# A nanobody against a FeoA domain-containing protein from Simiduia

The starting design was a nanobody of 120 residues, set against a FeoA domain-containing protein from Simiduia mainly through its CDR2 and CDR3 loops. Structures and outcomes alike were computed rather than measured, each effect coming from a comparison of predicted interfaces.

Target sequence, possibly one domain of the protein: MTLDQLKIRQTARVVAINSNSQVLQSQCAQLGIAPGAPIEVMHKALGRGPMQAKVQGALYAIRPEDAANIEVALA

Starting nanobody, numbered sequentially rather than by an antibody scheme: QVQLQESGGGLVQAGGSLRLSCAASGSSISTYDAGWYRQAPGKQRELVAAIYTDGGADYANSVKGRFTISRDNAANTVYLQMNSLKPEDTAVYYCNVGRFIGIFQLEEYWGQGTQVTVSS

A model of the two together, with the target as the first chain:
């Protein structure tokens, strides 16, 4: 499943970053959004709006289209 | 910098209507998505309507068909038309604008809120 499919306050582990975007790949690596990392969705805006995810105690705003490229597995 | 000021709140009987305005100053909000949130006492803040830079909008199920978000970029203002109001719509309503300035970085501004009270 992908990060955009998590429910609010549901926790998961990152499996893979499934994108050809070098910027997305590099930013995920720099922030610790990498295979094995725990991740939790804290907020989901309506429709096309941003999500908020918690990774290693930090909060990040994420576009739904980028969240769809972050594969996760329920913990 | 953007500053947001809400207006148009107040006391209204159930079935009535209110129009909230969110006037922006400092900079144009035409490149920002905008939203209205509400928070009732003892409850979590919830997003009720969002309007995007292309004019598209999304609504929470609890307000669909009753609330309409709109924007006037020339006036630098976002609106929420609230019709068929119910007591459960009672809350402080907050205006918000946001845009991504990086992959995971949202530039975001909030108003101070306006009280809406719907009596039965």
């Amino acid at each position: 499943m992908t990060l955009d499919q998590l429910k609010i306050r549901q926790t998961a582990r990152v499996v893979a970053i499934n994108s050809n975007s070098q910027v997305l790949q590099s930013q995920c690596a720099q922030l610790g959004i990498a295979p094995g990392a725990p991740i939790e969705v804290m907020h989901k805006a309506l429709g096309r709006g941003p999500m908020q995810a918690k990774v290693q105690g930090a909060l990040y705003a994420i576009r739904p289209e980028d969240a769809a490229n972050i594969e996760v597995a329920l913990a | 910098q953007v500053q947001l000021q809400e207006s148009g709140g107040g006391l209204v009987q159930a079935g009535g209507s209110l129009r909230l305005s969110c006037a922006a100053s400092g900079s144009s909000i035409s490149t920002y998505d905008a939203g209205w949130y509400r928070q009732a006492p003892g409850k979590q803040r919830e997003l009720v309507a969002a309007i995007y830079t292309d004019g598209g909008a999304d609504y929470a199920n609890s307000v669909k068909g009753r609330f309409t978000i709109s924007r006037d970029n020339a006036a630098n203002t976002v609106y929420l038309q609230m019709n068929s109001l119910k007591p459960e719509d009672t809350a402080v309503y907050y205006c918000n604008v946001g845009r991504f300035i990086g992959i995971f970085q949202l530039e975001e501004y909030w108003g101070q809120g306006t009280q809406v009270t719907v009596s039965s």

In CDR3, Phe104 lay in a largely hydrophobic pocket between a target helix and strand, with Ile103 against the same helix. The binder's Phe100 and Leu106 covered a neighbouring patch around target Pro50 and Ala61. Tyr52, Asp54 and Asp58 of CDR2, together with framework Leu47, met the target loop running from Ala45 to Arg48. Each trial made one change to the parent sequence, meaning the best design at that point, and was judged against it.

## The CDR3 contacts and an outlying CDR1 site

Trial 1 assessed F104E in CDR3, and the predicted verdict was strongly detrimental. Phe104 had touched target Leu24, Gln27, Cys28, Leu31, Ile33, Tyr60 and Ile62, and its backbone had hydrogen-bonded to that of Ala61. With glutamate, the binder could not be placed reliably. Burying a carboxylate among nonpolar side chains is costly, which probably explained the result.

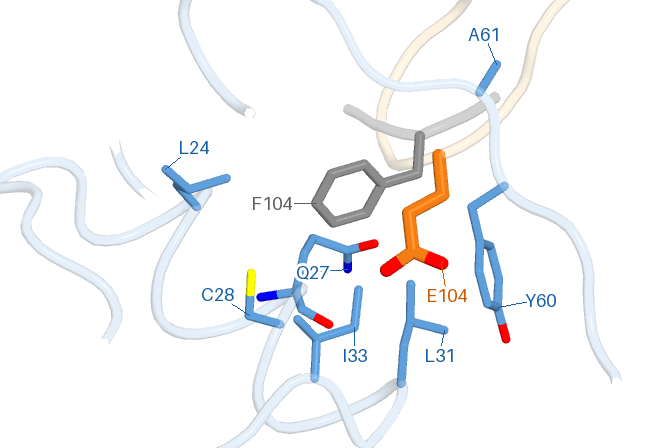
F104E, laid onto the parent's pose, with the old side chain in gray, the new one in orange and target residues including Leu24, Leu31 and Tyr60 in blue. Only one of the repeated predictions is pictured each time, with dashes for its possible hydrogen bonds; the text follows the consensus of the predictions, so the two can differ.

In trial 2, S28T in CDR1 was examined, and predicted binding was essentially unaffected. Neither serine nor threonine kept in contact with the target, so the extra methyl group presumably had nothing to act on. The change was not kept.

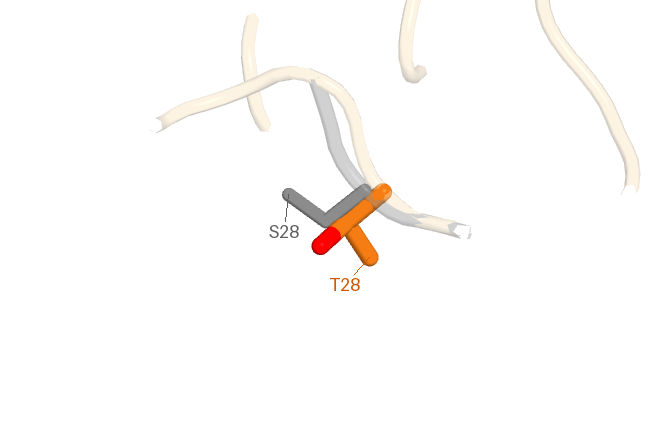
S28T, with no target residue near enough to be drawn.

The verdict on F104L, in trial 3, was greatly reduced binding in the prediction. Leucine still reached target Gln27, Leu31 and Ile62, but lost the rest of the pocket and the backbone bond to Ala61. The binder's Ile103 picked up target Asp66, while its Leu106 left target Pro50. Hydrophobicity alone seemed insufficient without the size of a ring.

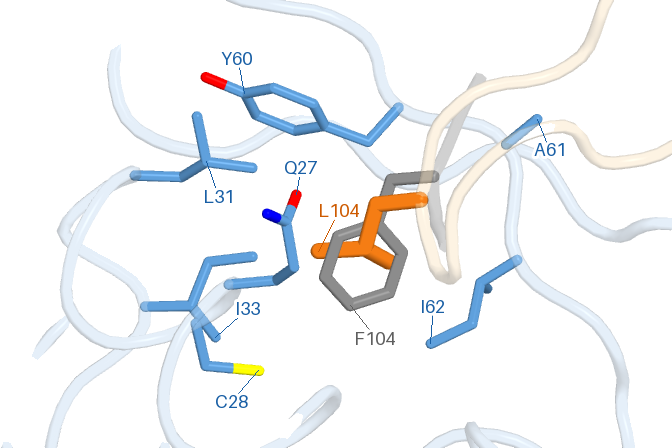
F104L among target residues including Gln27, Leu31 and Ile62.

Trial 4's change, F100L in CDR3, was expected to weaken the complex severely. Phe100 had rested against target Pro50, Ala61, Ile62 and Arg63, whereas the leucine variant found no dependable placement. A flat ring can lie against both proline and arginine, and a shorter, branched side chain may have been a poor substitute.

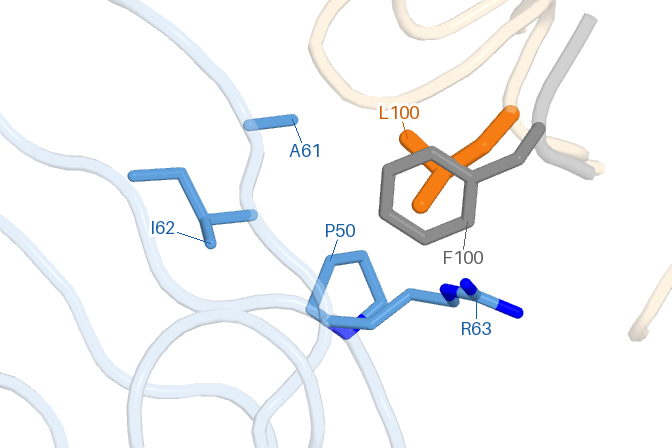
F100L beside target Pro50, Ala61, Ile62 and Arg63.

Trial 5 evaluated F104K, which was computed to be highly detrimental. The ring's pocket contacts gave way to an uncertain binding position. Both charges had now fared badly here, suggesting that the pocket was unsuited to charge of either sign.

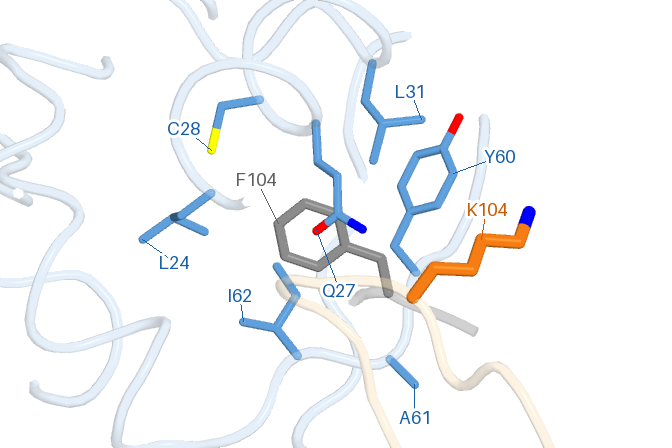
F104K with target residues including Leu24, Cys28 and Tyr60.

F100V was examined in trial 6, and modelled binding was sharply diminished. No convincing arrangement of the complex emerged. Valine is shorter still than leucine, and probably could not span the surface from target Pro50 to Arg63 as phenylalanine had.

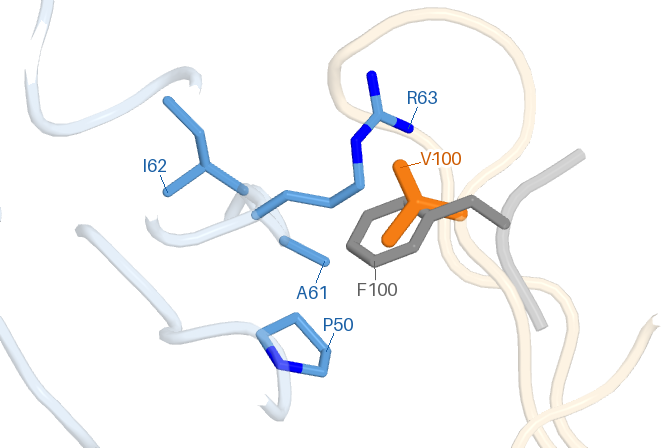
F100V facing target Pro50, Ala61, Ile62 and Arg63.

For F100M, in trial 7, the predicted verdict was much weaker binding. Methionine retained target Pro50, Ala61 and Arg63 but not Ile62. The binder's Ile103 gained target Leu24 and lost its backbone hydrogen bond to Arg63, while binder Leu106 lost target Pro50. A flexible chain apparently covered much of the patch without supporting its neighbours as the rigid ring had.

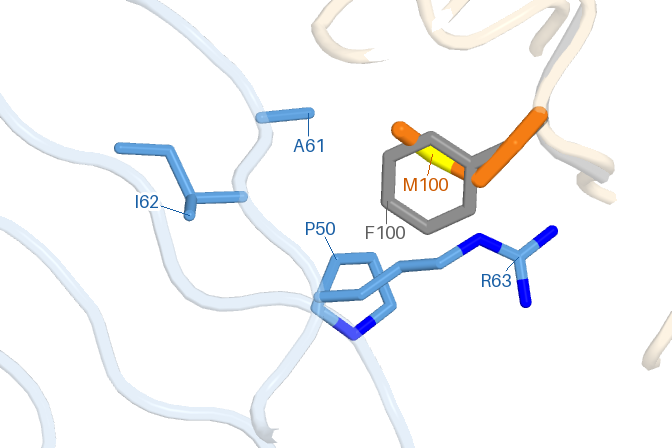
F100M next to target Pro50, Ala61, Ile62 and Arg63.

## The target's Arg48 loop and the surface beneath CDR3

In trial 8, Y52L in CDR2 was expected to loosen the complex considerably. Tyr52 had lain against target Arg48 and hydrogen-bonded to the backbone of Leu46 and Arg48, whereas leucine made no lasting contact. In CDR3, the hydrogen bonds to target Arg63 and Ala61 disappeared, as did Leu106's contact with target Pro50. A new bond from binder Asp58 to the target's Gly47 backbone and extra packing by binder Ile103 did not compensate. The tyrosine may therefore have helped to seat the whole nanobody.

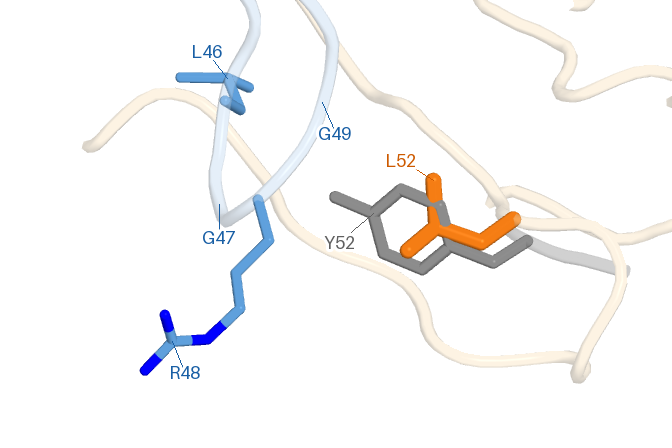
Y52L beside the target loop from Leu46 to Gly49.

Trial 9 assessed F104W, and the predicted verdict was beneficial. Tryptophan kept the backbone bond to target Ala61 and most of the pocket contacts, giving up Leu24 but reaching Leu3 and Ile70. Next door, binder Ile103 gained target Leu24 and Ile62, and its backbone hydrogen bond moved from Arg63 to Gln27. The larger indole ring probably filled the pocket more completely. This variant became the parent sequence.

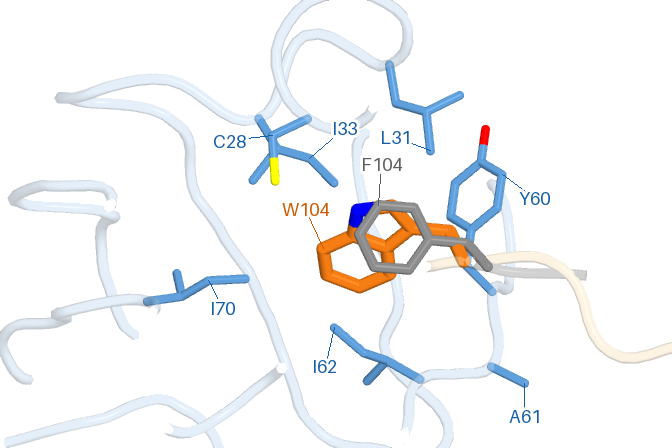
F104W among target residues including Leu31, Ile33, Tyr60 and Ile70.

In trial 10, D54L in CDR2 was examined, and computed binding was greatly diminished. Asp54 had formed a salt bridge with target Arg48, while leucine held no stable contact. The backbone of binder Gly55 bonded to that arginine instead, and binder Trp104 lost target Leu3. The charge pair seemed to supply something that a neutral hydrogen bond could not.

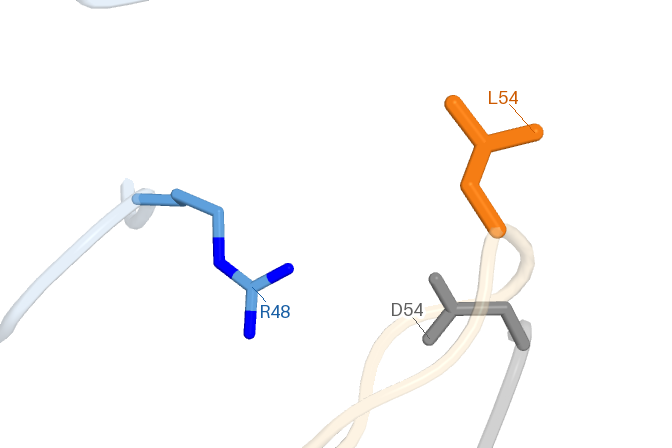
D54L with target Arg48.

The verdict on I103E in CDR3, trial 11, was a steep fall in predicted binding. Ile103 had contacted target Val23, Leu24, Gln27, Ile62 and Asp66, but the glutamate variant could not be positioned with any certainty. A negative charge was probably ill suited both to the nonpolar residues and to nearby Asp66.

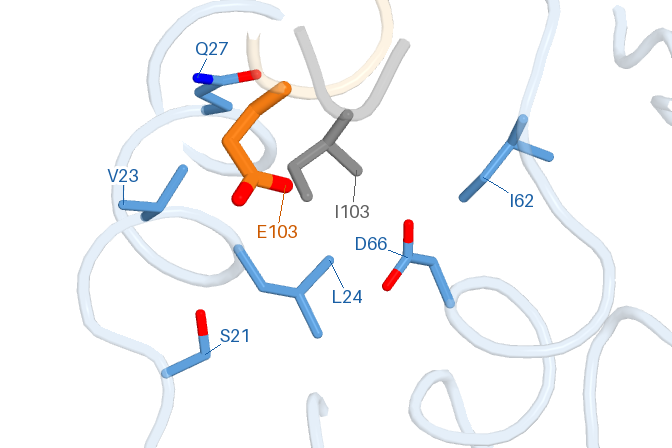
I103E, laid onto the parent's pose, with target residues including Val23, Leu24 and Asp66.

Trial 12 repeated F100L, now alongside Trp104, and it was again expected to weaken the complex greatly. This time leucine settled against target Ala61, Ile62 and Arg63 but missed Pro50, while binder Asp58 gained target Leu46. Better filling of the pocket apparently did not remove the need for a ring at position 100.

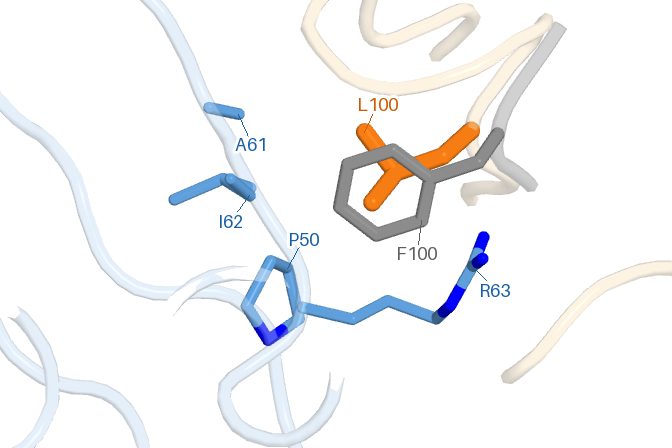
F100L with target Pro50, Ala61, Ile62 and Arg63.

Trial 13 evaluated Y52F, which was modelled as detrimental. The ring stayed against target Arg48, but without the hydroxyl the hydrogen bonds to the backbone of Leu46 and Arg48 were gone. The penalty was milder than for leucine, suggesting that ring and hydroxyl both contributed, although the two trials had different parent sequences.

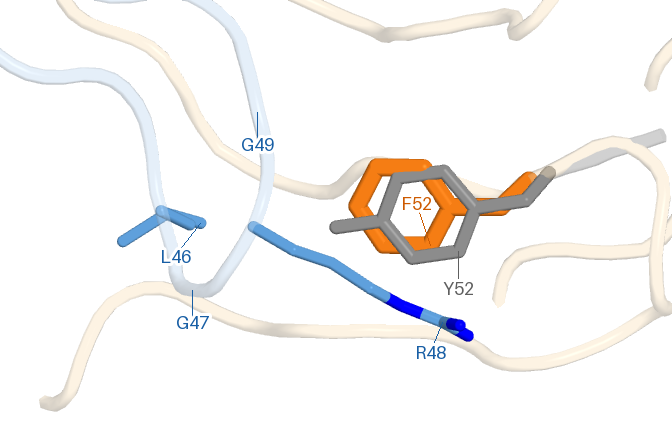
Y52F alongside target Leu46, Gly47, Arg48 and Gly49.

Q105W in CDR3 was examined in trial 14, and predicted binding stayed about the same. Both side chains only grazed target Ala61. The backbone of binder Gly102 gained a hydrogen bond to target Arg63, while binder Trp104 lost target Leu3. A large ring seemed to offer little at so peripheral a position, and the change was not carried forward.

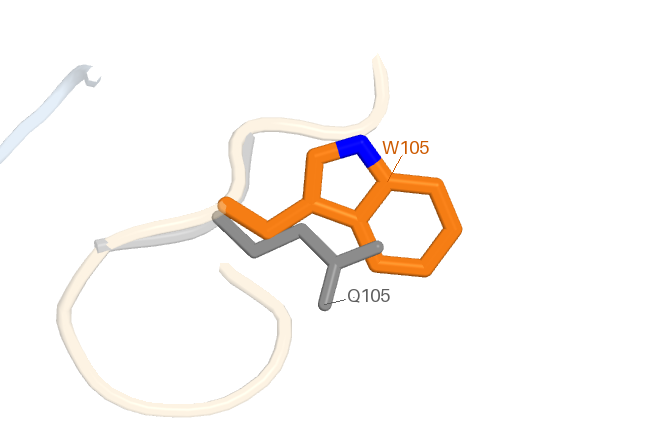
Q105W, with no target residue close enough to appear.

For W104G, in trial 15, the computed verdict was severely reduced binding. Removing the side chain took away all that had filled the pocket, and no reliable pose remained. Glycine may also have made CDR3 more flexible.

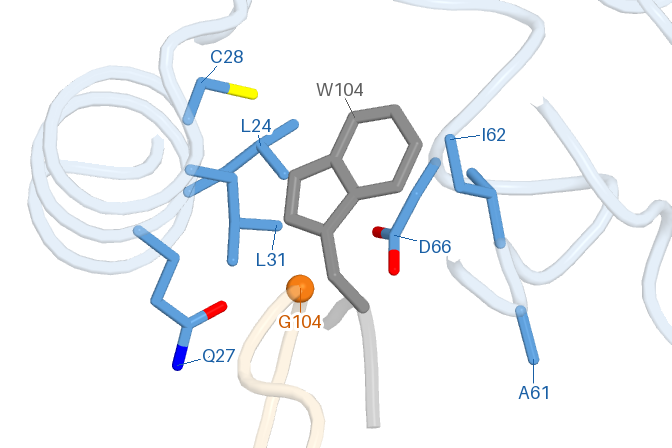
W104G with target residues including Cys28, Leu31 and Ile62.

Trial 16's change, I103T, was expected to weaken the complex. Threonine kept most of isoleucine's contacts and added a hydrogen bond to target Gln27, but it lost Val23, and binder Trp104 lost target Leu3. The new polar bond apparently did not repay the loss of nonpolar surface against the helix.

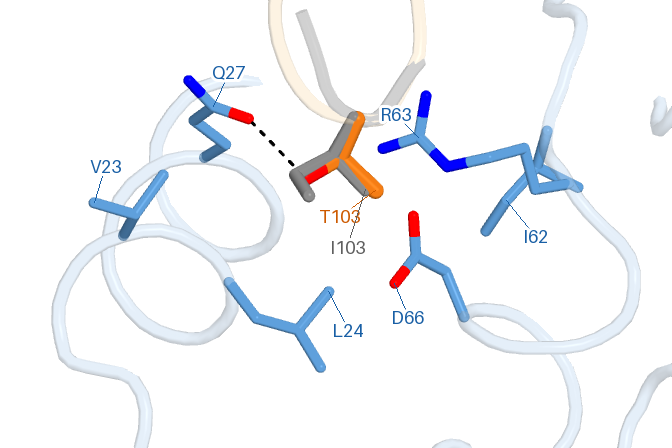
I103T near target residues including Val23, Leu24 and Gln27.

Trial 17 assessed G56V in CDR2, and the predicted verdict was beneficial. Glycine and valine each only brushed target Arg48, so the contacts did not explain the gain. Valine may have restricted the loop's flexibility, though that was conjecture. The change joined F104W in the parent sequence.

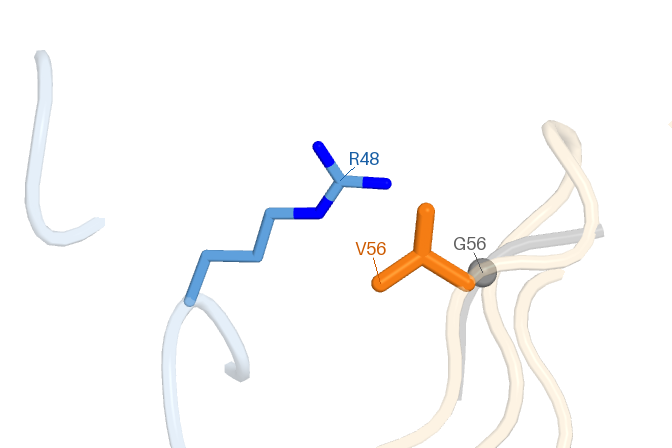
G56V near target Arg48.

## The patch around target Pro50 and Ala61

In trial 18, F100K was examined, and modelled binding was heavily diminished. Lysine kept target Arg63 and formed a salt bridge with Asp66, but gave up Pro50, Ala61 and Ile62. Another salt bridge appeared between binder Asp33 and target Arg63. These charge pairs seemed a poor exchange for the ring's packing.

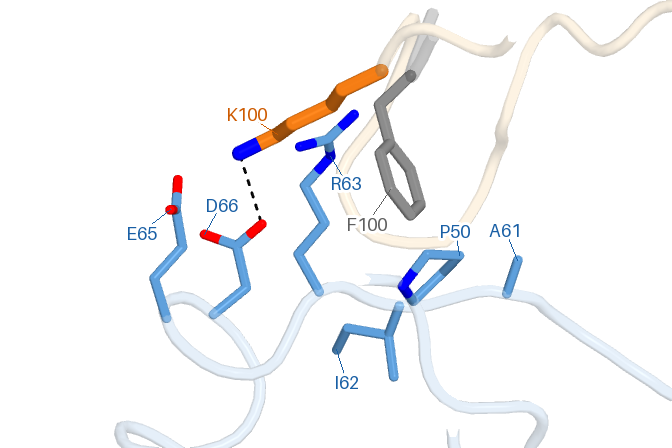
F100K with target residues including Pro50, Arg63 and Asp66.

The verdict on L106W in CDR3, trial 19, was much poorer predicted binding. Tryptophan touched target Pro50 and Ala61 just as leucine had, so the contacts left the loss unexplained. The bulkier side chain may have been hard to accommodate.

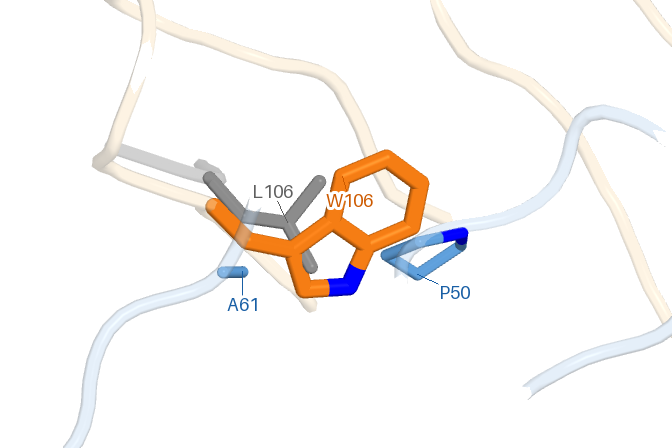
L106W beside target Pro50 and Ala61.

## The interface as a whole

The best design carried F104W and G56V. It was predicted to bind better than the starting nanobody, and its interface was modelled with confidence.

Final sequence: QVQLQESGGGLVQAGGSLRLSCAASGSSISTYDAGWYRQAPGKQRELVAAIYTDGVADYANSVKGRFTISRDNAANTVYLQMNSLKPEDTAVYYCNVGRFIGIWQLEEYWGQGTQVTVSS

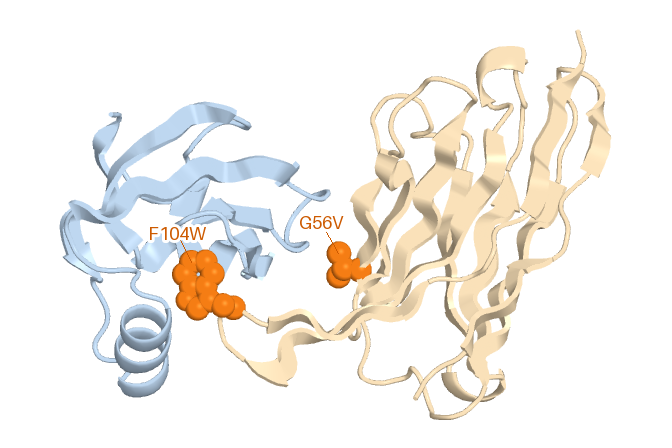
The whole final complex, with the target in pale blue, the binder in pale orange and the changed side chains, Val56 and Trp104, as orange spheres.

The predictions favored a large aromatic side chain at binder position 104, with tryptophan ahead of phenylalanine in the pocket lined by target Leu31, Ile33, Tyr60 and Ile62. Around it, they preferred phenylalanine at 100 to every replacement tried, nonpolar isoleucine at 103 against the helix, and leucine over tryptophan at 106.

At the target's Arg48 loop, they favored both the ring and the hydroxyl of the binder's Tyr52, the negative charge of its Asp54 and, for unclear reasons, valine over glycine at 56. The changes tried at binder positions 28 and 105 made little difference. The changes to avoid, by these predictions, were charged side chains at 100, 103 or 104, loss of the rings at 52, 100 or 104, removal of the salt bridge at 54, and extra bulk at 106.